# Roadblock/LAMTOR2 domain protein from Thermoprotei: questions about a minibinder

A phenylalanine near the end of the target's chain gives this site its character: an aromatic, greasy side chain with charged and polar residues not far away. The target is a Roadblock/LAMTOR2 domain-containing protein from Thermoprotei, and the binder is a minibinder of 64 residues.

Target sequence: MIQDKLYLNTWYRLYIPGDYVSEKATNVQVILDELRKINPDIEACSLISADGLPIVSVIPSGTDENKIAAMAAAIESVSERVINELQRGDLKQVYIEGTKGGVIVVNMGLDTALVVIMKPKAKLGLVLLDVRETIKKLLRLEFFSQST

Starting design: SRRKPTREELYRRYGFRLEMNRVRAGKKIRKALREGRADEVPALLREYERDARIIVERYLEALQ

In silico complex, binder last:
């Protein structure tokens, strides 16, 4: 509707970044912080949009969250295309293994993904278990839910 | 399984992304000030505005 377009278009121009955090933003941050606490093999995690923008990140100082989000979005886009072209259903996840650790990109739907960066020798099965439980918590939040 | 989102779902998703963009920018600005890098604040504000514009543009495209 016209009001929706006007509201969002003017909202970003009038909105000055401040110190306070909304309850909704706090809930997402707490859930991601919990993931890192319960699984010590996780070095960083970031909730990203398909547009390559970080939404919420829990990352070490000095890490470029914008590059992570952009690269993860590109990887997810190509991977989704591969799965669709080969008629393998919908993309669930991508795992990238390096000599100094790995990266998981898990499709959450709603044009979002969760990116997890793992230590060397991380136990992938345990990481995936914790990540999937975290995604369940995130999807219960009203602003991530899809109509049922 | 993907279906086309409703206008309400799109409003919630993109509204949340705008809110998180503001929170993220605020964290960066506060960190820069704490660490004595106030000269970076204008660039951080430009990044905020750029990213917010992207989010709004994608919302408007999704409404089509």
């Amino acid at each position: 509707m016209i009001q929706d377009k006007l509201y969002l278009n003017t909202w970003y121009r009038l909105y000055i970044p401040g110190d306070y955090v909304s309850e909704k933003a706090t809930n997402v941050q707490v859930i991601l912080d919990e993931l890192r606490k319960i699984n010590p093999d996780i070095e960083a995690c970031s909730l990203i949009s398909a547009d390559g923008l970080p939404i919420v990140s829990v990352i070490p100082s000095g890490t470029d969250e914008n590059k992570i989000a952009a690269m993860a979005a590109a990887i997810e886009s190509v991977s989704e295309r591969v799965i669709n072209e080969l008629q393998r259903g919908d993309l669930k996840q991508v795992y990238i293994e390096g000599t100094k650790g790995g990266v998981i990109v898990v499709n959450m739907g709603l044009d979002t993904a969760l990116v997890v960066i793992m230590k060397p020798k991380a136990k992938l099965g345990l990481v995936l278990l914790d990540v999937r439980e975290t995604i369940k918590k995130l999807l219960r939040l009203e602003f991530f839910s899809q109509s049922t | 399984s993907r279906r086309k989102p409703t206008r309400e779902e799109l409003y919630r998703r993109y509204g949340f992304r705008l809110e998180m963009n503001r929170v993220r920018a605020g964290k960066k600005i506060r960190k820069a000030l704490r660490e004595g890098r106030a000269d970076e604040v204008p660039a951080l504000l430009r990044e905020y505005e750029r990213d917010a514009r992207i989010i709004v543009e994608r919302y408007l495209e999704a409404l089509q």

That phenylalanine is Phe143, in a helix. Around it the site offers greasy Ile55 on a strand and Leu110 in a loop, acidic Asp51 and Glu65, and basic Lys24. The binder lays two helices, called helix 1 and helix 2 below, against this surface. Every structure and every verdict here is a prediction model's reading of the interface, not a laboratory finding.

Each round applies one or more mutations to the reference, meaning the best design so far. The reference changes only when a round is predicted to beat it.

## 1. Glu9Ala/Glu19Lys

Q: I would appreciate it if you could let me know whether the Glu9Ala/Glu19Lys substitution in helix 1 tends to improve or spoil binding to the target.

A: It is predicted to spoil it, and the starting design stays the reference. There, the binder's Glu9 packs against the target's Gln146 and its side chain hydrogen-bonds to the backbone of Ser147, while Glu19 hydrogen-bonds to Ser22. With the mutations, neither new residue is placed with confidence. A likely reason is that both mutations remove a negative charge, and alanine cannot hydrogen-bond through its side chain at all. The round does not separate the two.

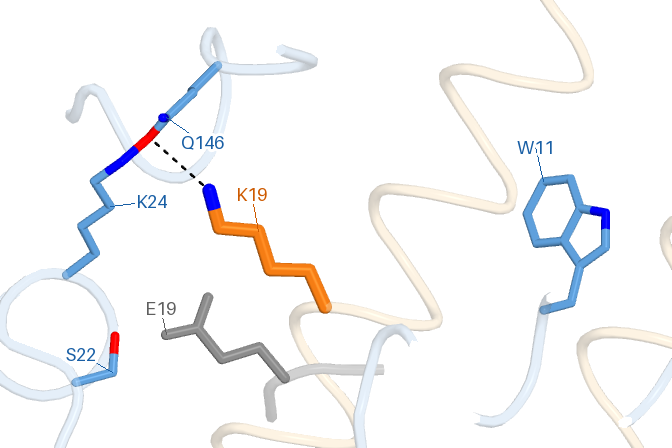
Close-up of Glu19Lys, with the old side chain in gray, the new one in orange and the target's Trp11, Ser22, Lys24 and Gln146 in blue. In every panel, a dashed line is a polar contact in that particular model; the text goes by what most predictions agree on, which may be fewer bonds.

## 2. Arg58Asn

Q: Can I order Arg58Asn, in helix 2, without worrying about losing binding?

A: No, binding is predicted to drop, so the reference is unchanged. The binder's Arg58 packs against the target's Asp51 and forms a salt bridge with it. The model gives no reliable position for Asn58. Asparagine is shorter and uncharged, so it probably cannot replace an attraction between opposite charges.

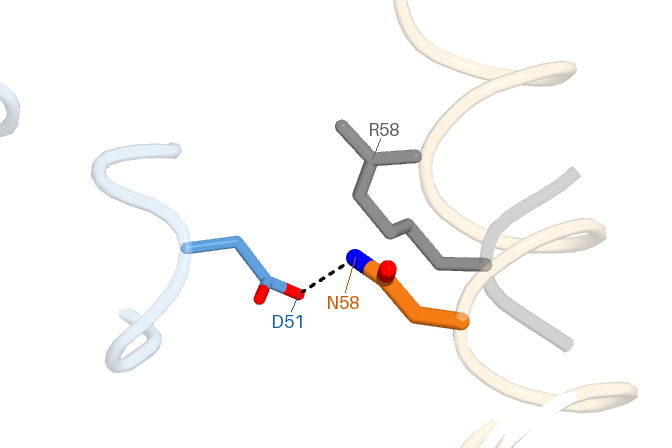
Close-up of Arg58Asn beside the target's Asp51.

## 3. Arg3Tyr/Ile29Val/Asp51Leu

Q: Can you tell me, please, whether binding to the target gets worse or better with the Arg3Tyr/Ile29Val/Asp51Leu variant?

A: Worse, most likely, according to the prediction, and the reference stays. Arg3, in the loop before helix 1, only grazes the target's Gln146 and Ser147. Ile29, in helix 1, has no lasting contact, and the binder's own Asp51, in helix 2, packs against the target's Leu53. None of the three replacements is confidently placed. The contacts do not explain the drop: a leucine facing Leu53 looks reasonable on paper, and no single mutation can be blamed.

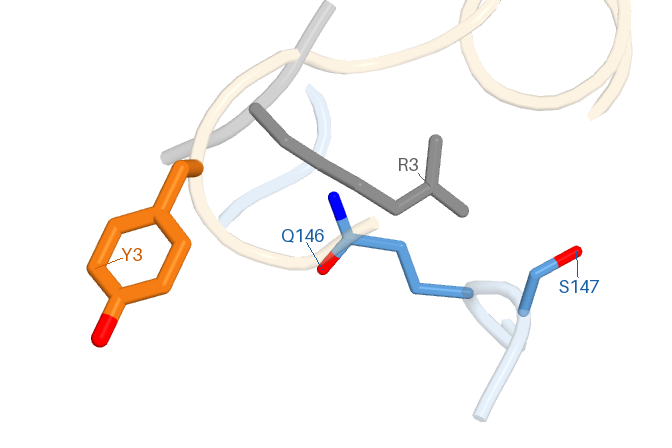
Close-up of Arg3Tyr, with the variant laid onto the earlier design's pose, near the target's Gln146 and Ser147.

## 4. Arg30Met

Q: I would appreciate it if you could let me know whether Arg30Met, in helix 1, tends to improve or spoil binding to the target.

A: It seems to do neither: predicted binding is about the same, and the reference keeps Arg30. That arginine packs against the target's Asp19, whereas Met30 makes no lasting contact. Elsewhere, the binder's Phe16 gains Lys24 and Arg53 gains Trp11, but Val23 loses Val21 and Arg22 comes close to the like-charged Arg13 of the target. Methionine has no charge to offer Asp19, so the even result suggests that this contact contributes little here.

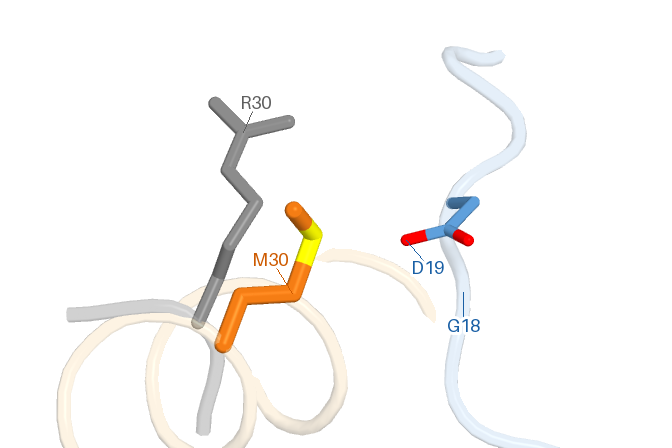
Close-up of Arg30Met near the target's Gly18 and Asp19.

## 5. Arg13Tyr/Ile54Lys/Leu60Glu

Q: Can I order Arg13Tyr, in helix 1, together with Ile54Lys and Leu60Glu, in helix 2, without worrying about losing binding?

A: Yes, binding should improve by a large margin, as predicted, and all three mutations enter the reference. Arg13 only packs against the target's Leu110. Tyr13 packs against Leu110 and Phe144, and its side chain hydrogen-bonds to the backbone of Leu110 and to Thr112. Ile54 gives up its packing on Leu53 when it becomes lysine, while residue 60 packs against Lys5 before and after. Nearby, the binder's Pro5 gains Leu110, and Arg17 trades a hydrogen bond to the backbone of Leu110 for one to Ser49. Tyrosine plausibly suits this spot because it is both aromatic and able to hydrogen-bond, but the three mutations arrive together, so the credit is not settled.

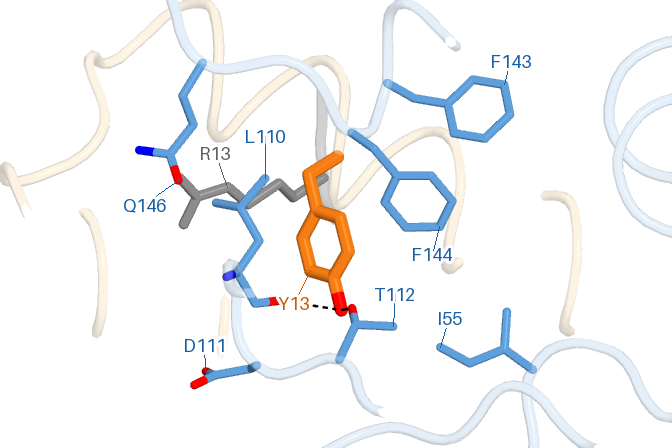
Close-up of Arg13Tyr among the target's Ile55, Leu110, Asp111, Thr112, Phe143, Phe144 and Gln146.

## 6. Glu9His/Tyr13Met

Q: Can you tell me, please, whether binding to the target gets worse or better with the Glu9His/Tyr13Met variant, both in helix 1?

A: Much worse, most likely, by the model's estimate, so the reference keeps Glu9 and Tyr13. Glu9 packs against the target's Gln146 and hydrogen-bonds to Ser147, to both its backbone and its side chain. Tyr13 holds Leu110, Phe144 and Thr112 as described in the previous round. Neither His9 nor Met13 is confidently placed. Methionine is greasy but cannot make tyrosine's hydrogen bonds, which may be part of the loss; the share due to Glu9His is unknown.

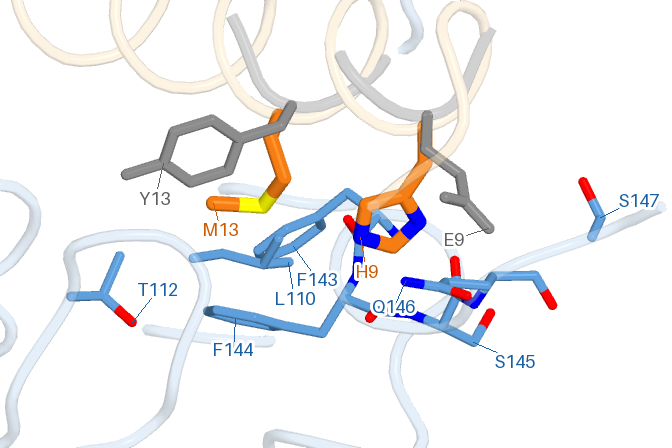
Close-up of Tyr13Met and Glu9His with the target's Leu110, Thr112, Phe143, Phe144, Ser145, Gln146 and Ser147.

## 7. Val23Ile

Q: I would appreciate it if you could let me know whether Val23Ile, in helix 1, tends to improve or spoil binding to the target.

A: It is predicted to spoil it, and the reference stays. Val23 packs against the target's Tyr20 and Ala25; Ile23 keeps no lasting contact. In helix 2, the binder's Arg53 also loses its packing on Tyr12. The two side chains are equally greasy in kind, so the likelier problem is size: isoleucine is slightly larger and may not fit.

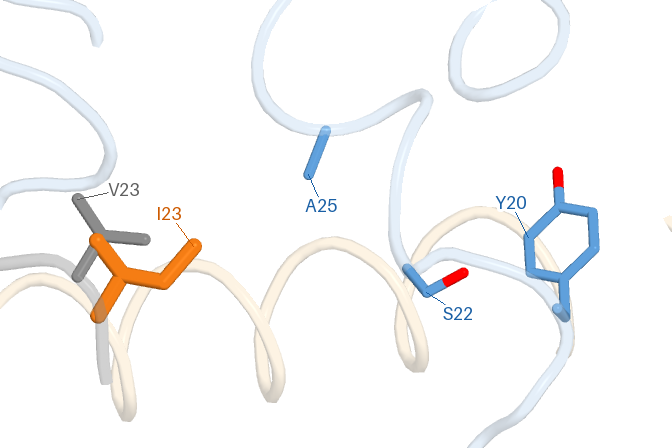
Close-up of Val23Ile near the target's Tyr20, Ser22 and Ala25.

## 8. Arg24Val

Q: Can I order Arg24Val, in helix 1, without worrying about losing binding?

A: No, binding likely drops a long way in the prediction, and the reference keeps Arg24. This arginine packs against the target's Pro54 and its side chain hydrogen-bonds to that residue's backbone. Val24 has no trustworthy placement. Valine's side chain is short and cannot hydrogen-bond, which probably accounts for much of the loss.

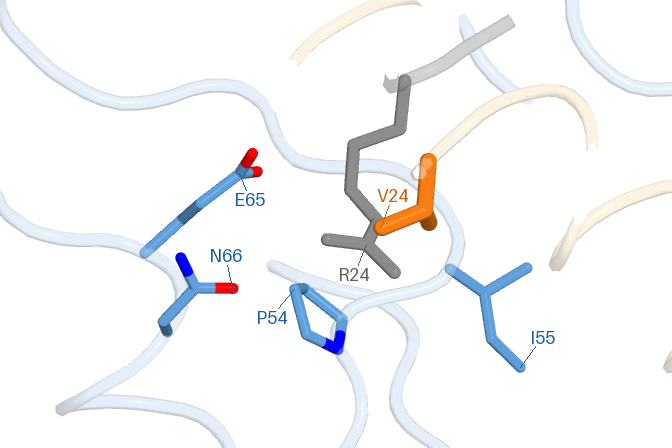
Close-up of Arg24Val near the target's Pro54, Ile55, Glu65 and Asn66.

## 9. Leu33Arg

Q: Can you tell me, please, whether binding to the target gets worse or better with the Leu33Arg variant, in helix 1?

A: Better, most likely, by the model's ranking, and Arg33 joins the reference. Yet residue 33 has no lasting contact with the target before or after. Elsewhere, the binder's Arg3 gains packing on Gln146, while Arg30 loses a salt bridge with Asp19. The contacts do not explain the improvement.

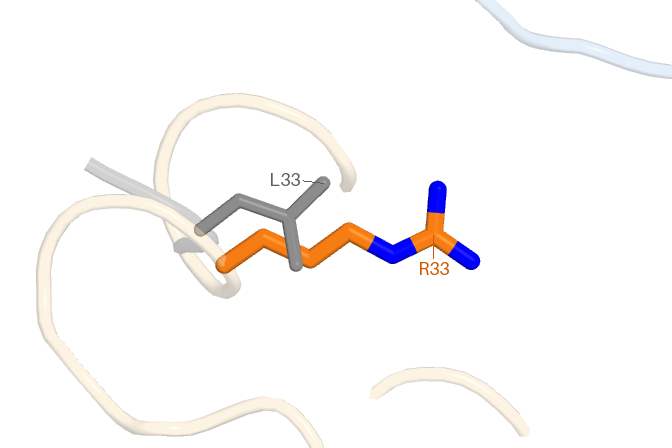
Close-up of Leu33Arg, with no target residue close enough to be drawn.

## 10. Arg17Gln

Q: I would appreciate it if you could let me know whether Arg17Gln, in helix 1, tends to improve or spoil binding to the target.

A: It is predicted to spoil it badly, so the reference keeps Arg17. The arginine hydrogen-bonds to the target's Ser49, forms a salt bridge with Asp51 and packs against Ile55. Gln17 retains only the Ile55 contact. New packing of the binder's Arg22 on Pro17 and Val56 on Leu8 does not rescue the prediction. Glutamine is polar but uncharged, so the lost attraction to Asp51 is a reasonable explanation.

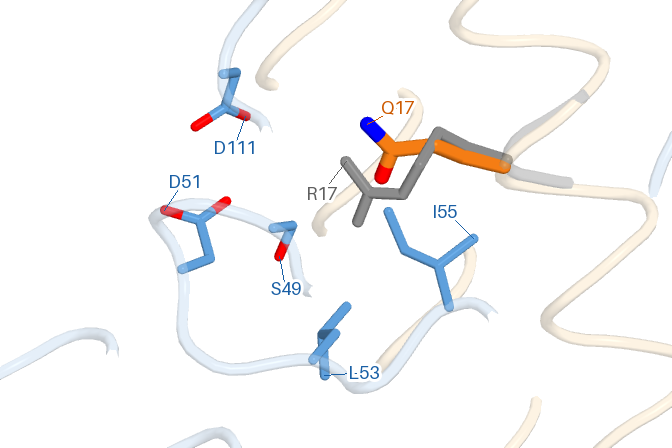
Close-up of Arg17Gln near the target's Ser49, Asp51, Leu53, Ile55 and Asp111.

## 11. Glu19Gln/Arg24Tyr

Q: Can I order Glu19Gln/Arg24Tyr, both in helix 1, without worrying about losing binding?

A: No, binding likely drops sharply, as modelled, and the reference is unchanged. Glu19 packs against the target's Tyr20, Ser22 and Lys24, hydrogen-bonds to Tyr20 and Ser22, and forms a salt bridge with Lys24. Arg24 holds Pro54 as before and also forms a salt bridge with Glu65. Neither replacement is placed with confidence. Each mutation removes a charge that faces an opposite one, a probable cause, though the pair cannot be divided here.

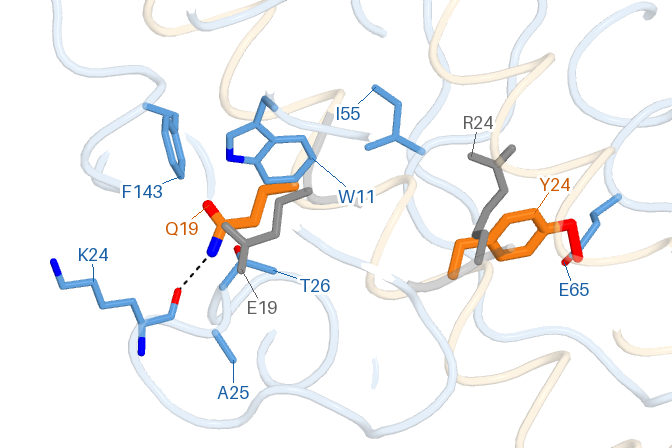
Close-up of Glu19Gln and Arg24Tyr with the target's Trp11, Lys24, Ala25, Thr26, Ile55, Glu65 and Phe143.

## 12. Met20Ala/Ala52Tyr

Q: Can you tell me, please, whether binding to the target gets worse or better with Met20Ala, in helix 1, plus Ala52Tyr, in helix 2?

A: Better, most likely, in the model's view, and both mutations enter the reference. Met20 packs against the target's Lys24, Ala25, Ile55 and Val56, while Ala20 only brushes Ala25 and Ile55. Ala52 packs against Tyr12, but Tyr52 has no lasting contact. Elsewhere, the binder's Arg22 gains Pro17 and Val23 swaps Ala25 for Ser22, while Tyr11 loses Leu8 and Glu19 loses its hydrogen bond to Tyr20. More contact is lost than gained, so the contacts do not explain the gain, nor which mutation brings it.

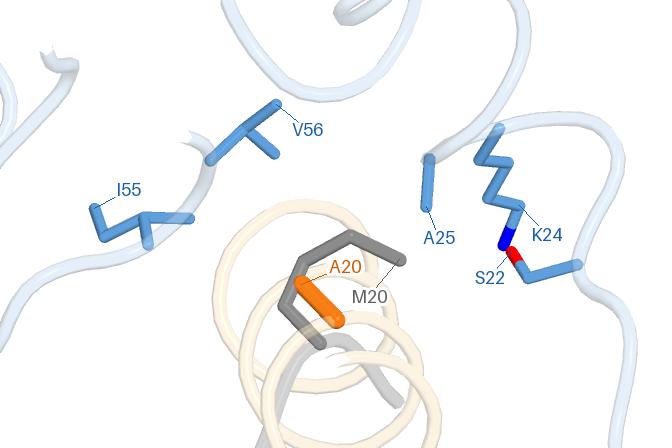
Close-up of Met20Ala near the target's Ser22, Lys24, Ala25, Ile55 and Val56.

## 13. Phe16Met/Arg30Lys

Q: I would appreciate it if you could let me know whether Phe16Met/Arg30Lys, both in helix 1, tends to improve or spoil binding to the target.

A: It is predicted to spoil it, and the reference stays. Phe16 packs against the target's Lys24, Val28, Ile55, Phe143 and Phe144; Met16 keeps all of these but Val28. Arg30's side chain hydrogen-bonds to the backbone of Gly18, which Lys30 scarcely reaches. The binder's Ala20 gains packing on Ile55. Methionine is greasy but not aromatic, so it may be a poorer partner for the two phenylalanines, though Arg30Lys could contribute too.

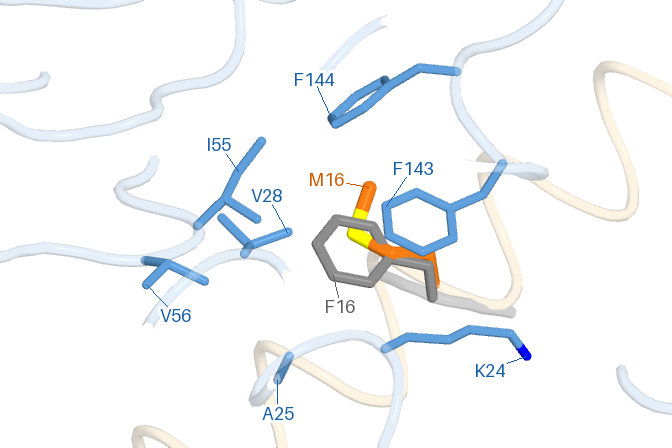
Close-up of Phe16Met among the target's Lys24, Ala25, Val28, Ile55, Val56, Phe143 and Phe144.

## 14. Pro5Ile/Glu19Gln/Tyr52Met

Q: Can I order Pro5Ile, in the first loop, with Glu19Gln, in helix 1, and Tyr52Met, in helix 2, without worrying about losing binding?

A: No, binding is predicted to drop, and the reference is unchanged. Residue 5 packs against the target's Leu110 either way. Gln19 keeps Glu19's packing on Tyr20 and Ser22 and its hydrogen bond to Ser22, but loses Lys24, both packing and salt bridge. Met52 gains packing on Trp11, Arg3 gains Ser147 and Val23 gains Val21. The lost charge pair with Lys24 is the likeliest weak point, although three mutations change at once.

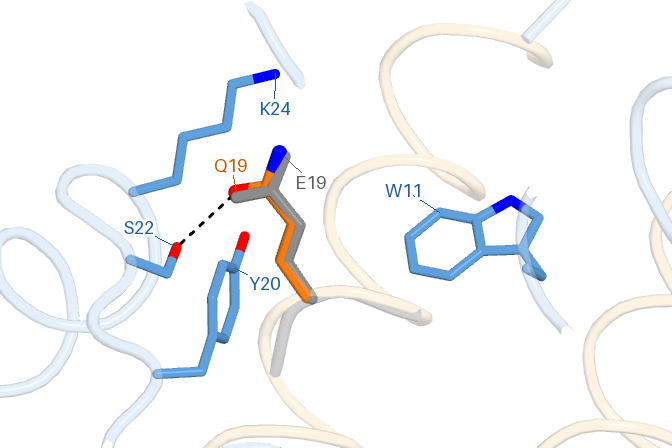
Close-up of Glu19Gln near the target's Trp11, Tyr20, Ser22 and Lys24.

## 15. Glu9Gln/Tyr11Leu

Q: Can you tell me, please, whether binding to the target gets worse or better with the Glu9Gln/Tyr11Leu variant, both in helix 1?

A: Worse, most likely, on the computed ranking, so the reference stays. Glu9 packs against the target's Gln146 and hydrogen-bonds to Ser147, backbone and side chain. Gln9 still packs there but hydrogen-bonds to the backbone of Ser145 instead. Tyr11 packs against Tyr7, while Leu11 packs against Leu8. Arg3 also loses its hydrogen bond to the backbone of Ser147. Glutamine is polar but lacks glutamate's charge, which may weaken the hold on Ser147; the part played by Tyr11Leu stays open.

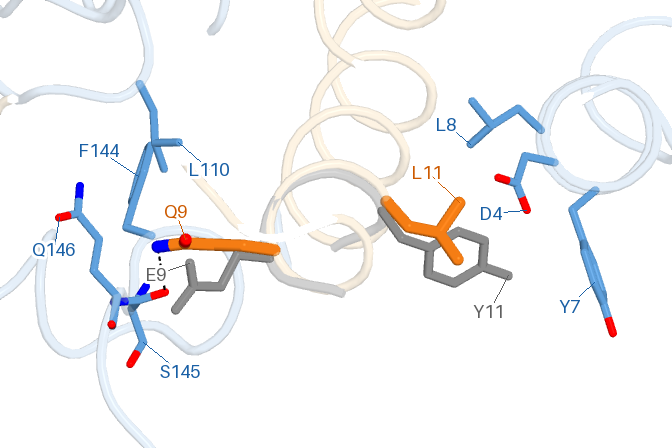
Close-up of Glu9Gln and Tyr11Leu with the target's Asp4, Tyr7, Leu8, Leu110, Phe144, Ser145 and Gln146.

## 16. Arg12Asn/Arg17Tyr/Gly26Leu

Q: I would appreciate it if you could let me know whether Arg12Asn/Arg17Tyr/Gly26Leu, all in helix 1, tends to improve or spoil binding to the target.

A: It is predicted to spoil it badly, and the reference stands. Arg12 packs against the target's Glu142 and Phe143, and Asn12 keeps only Phe143. Tyr17 preserves Arg17's hydrogen bond to Ser49 and packing on Ile55, and adds packing on Ser49. Gly26 just touches Pro17 and Gly18, whereas Leu26 packs against Ile16 and Tyr20. The binder's Phe16 gains Leu47, but Glu19 loses its packing on Tyr20 and Ser22, and Ala25 loses Pro17. Leucine is far bulkier than glycine and may disturb its neighbors, but the three mutations are not separated.

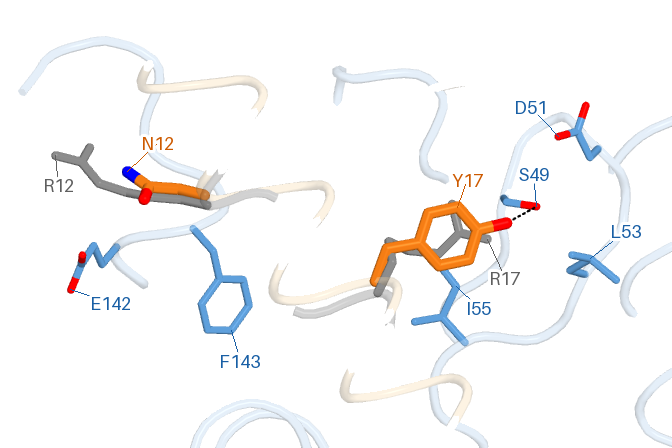
Close-up of Arg17Tyr and Arg12Asn near the target's Ser49, Asp51, Leu53, Ile55, Glu142 and Phe143.

## The design that stands at the end

Q: Which design is the overall best?

A: The reference set in round 12. It carries Arg13Tyr, Met20Ala, Leu33Arg, Ala52Tyr, Ile54Lys and Leu60Glu, and is predicted to bind far better than the starting design. Whether it truly binds is unknown.

Final design: SRRKPTREELYRYYGFRLEANRVRAGKKIRKARREGRADEVPALLREYERDYRKIVERYEEALQ

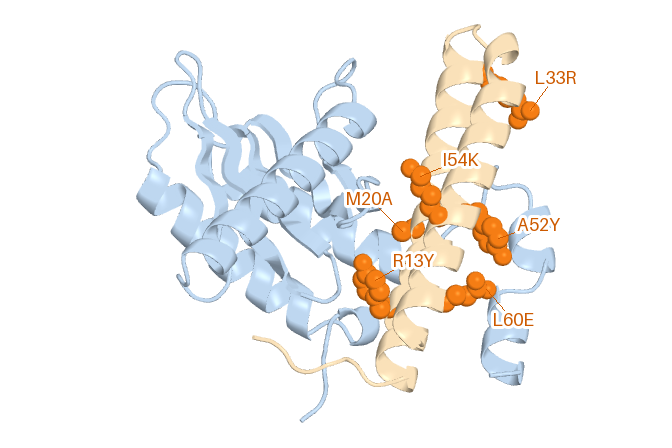
The whole final complex, with the target in pale blue, the binder in pale orange and the side chains that differ from the start as orange spheres.

## What this target wants from a binder

Q: Which positions carry the interface, and what does each need?

A: The predictions favor a helix 1 that matches charge with charge. The clearest evidence comes from mutations tested alone: arginine at 17, near Ser49, Asp51 and Ile55; arginine at 24, for Pro54 and Glu65; and, in helix 2, arginine at 58 for Asp51. Glutamate at 19, facing Ser22 and Lys24, and glutamate at 9, facing Gln146 and Ser147, are favored too, but their replacements always come with other mutations.

For the greasy part of the site, the predictions favor aromatic residues: tyrosine at 13, beside Leu110, Thr112 and Phe144, and phenylalanine at 16, beside Ile55, Phe143 and Phe144. Both lessons also rest on combined mutations. Valine at 23 is preferred over isoleucine, which advises against extra bulk there.

Q: What is best avoided?

A: The predictions advise against trading these charged residues for neutral ones, even polar ones, and against swapping Tyr13 or Phe16 for methionine. Position 30 looks more forgiving, since methionine there changes little in the starting design. Contacts are also not the whole story: Leu33Arg helps in the prediction without touching the target, and Met20Ala/Ala52Tyr helps while losing contact.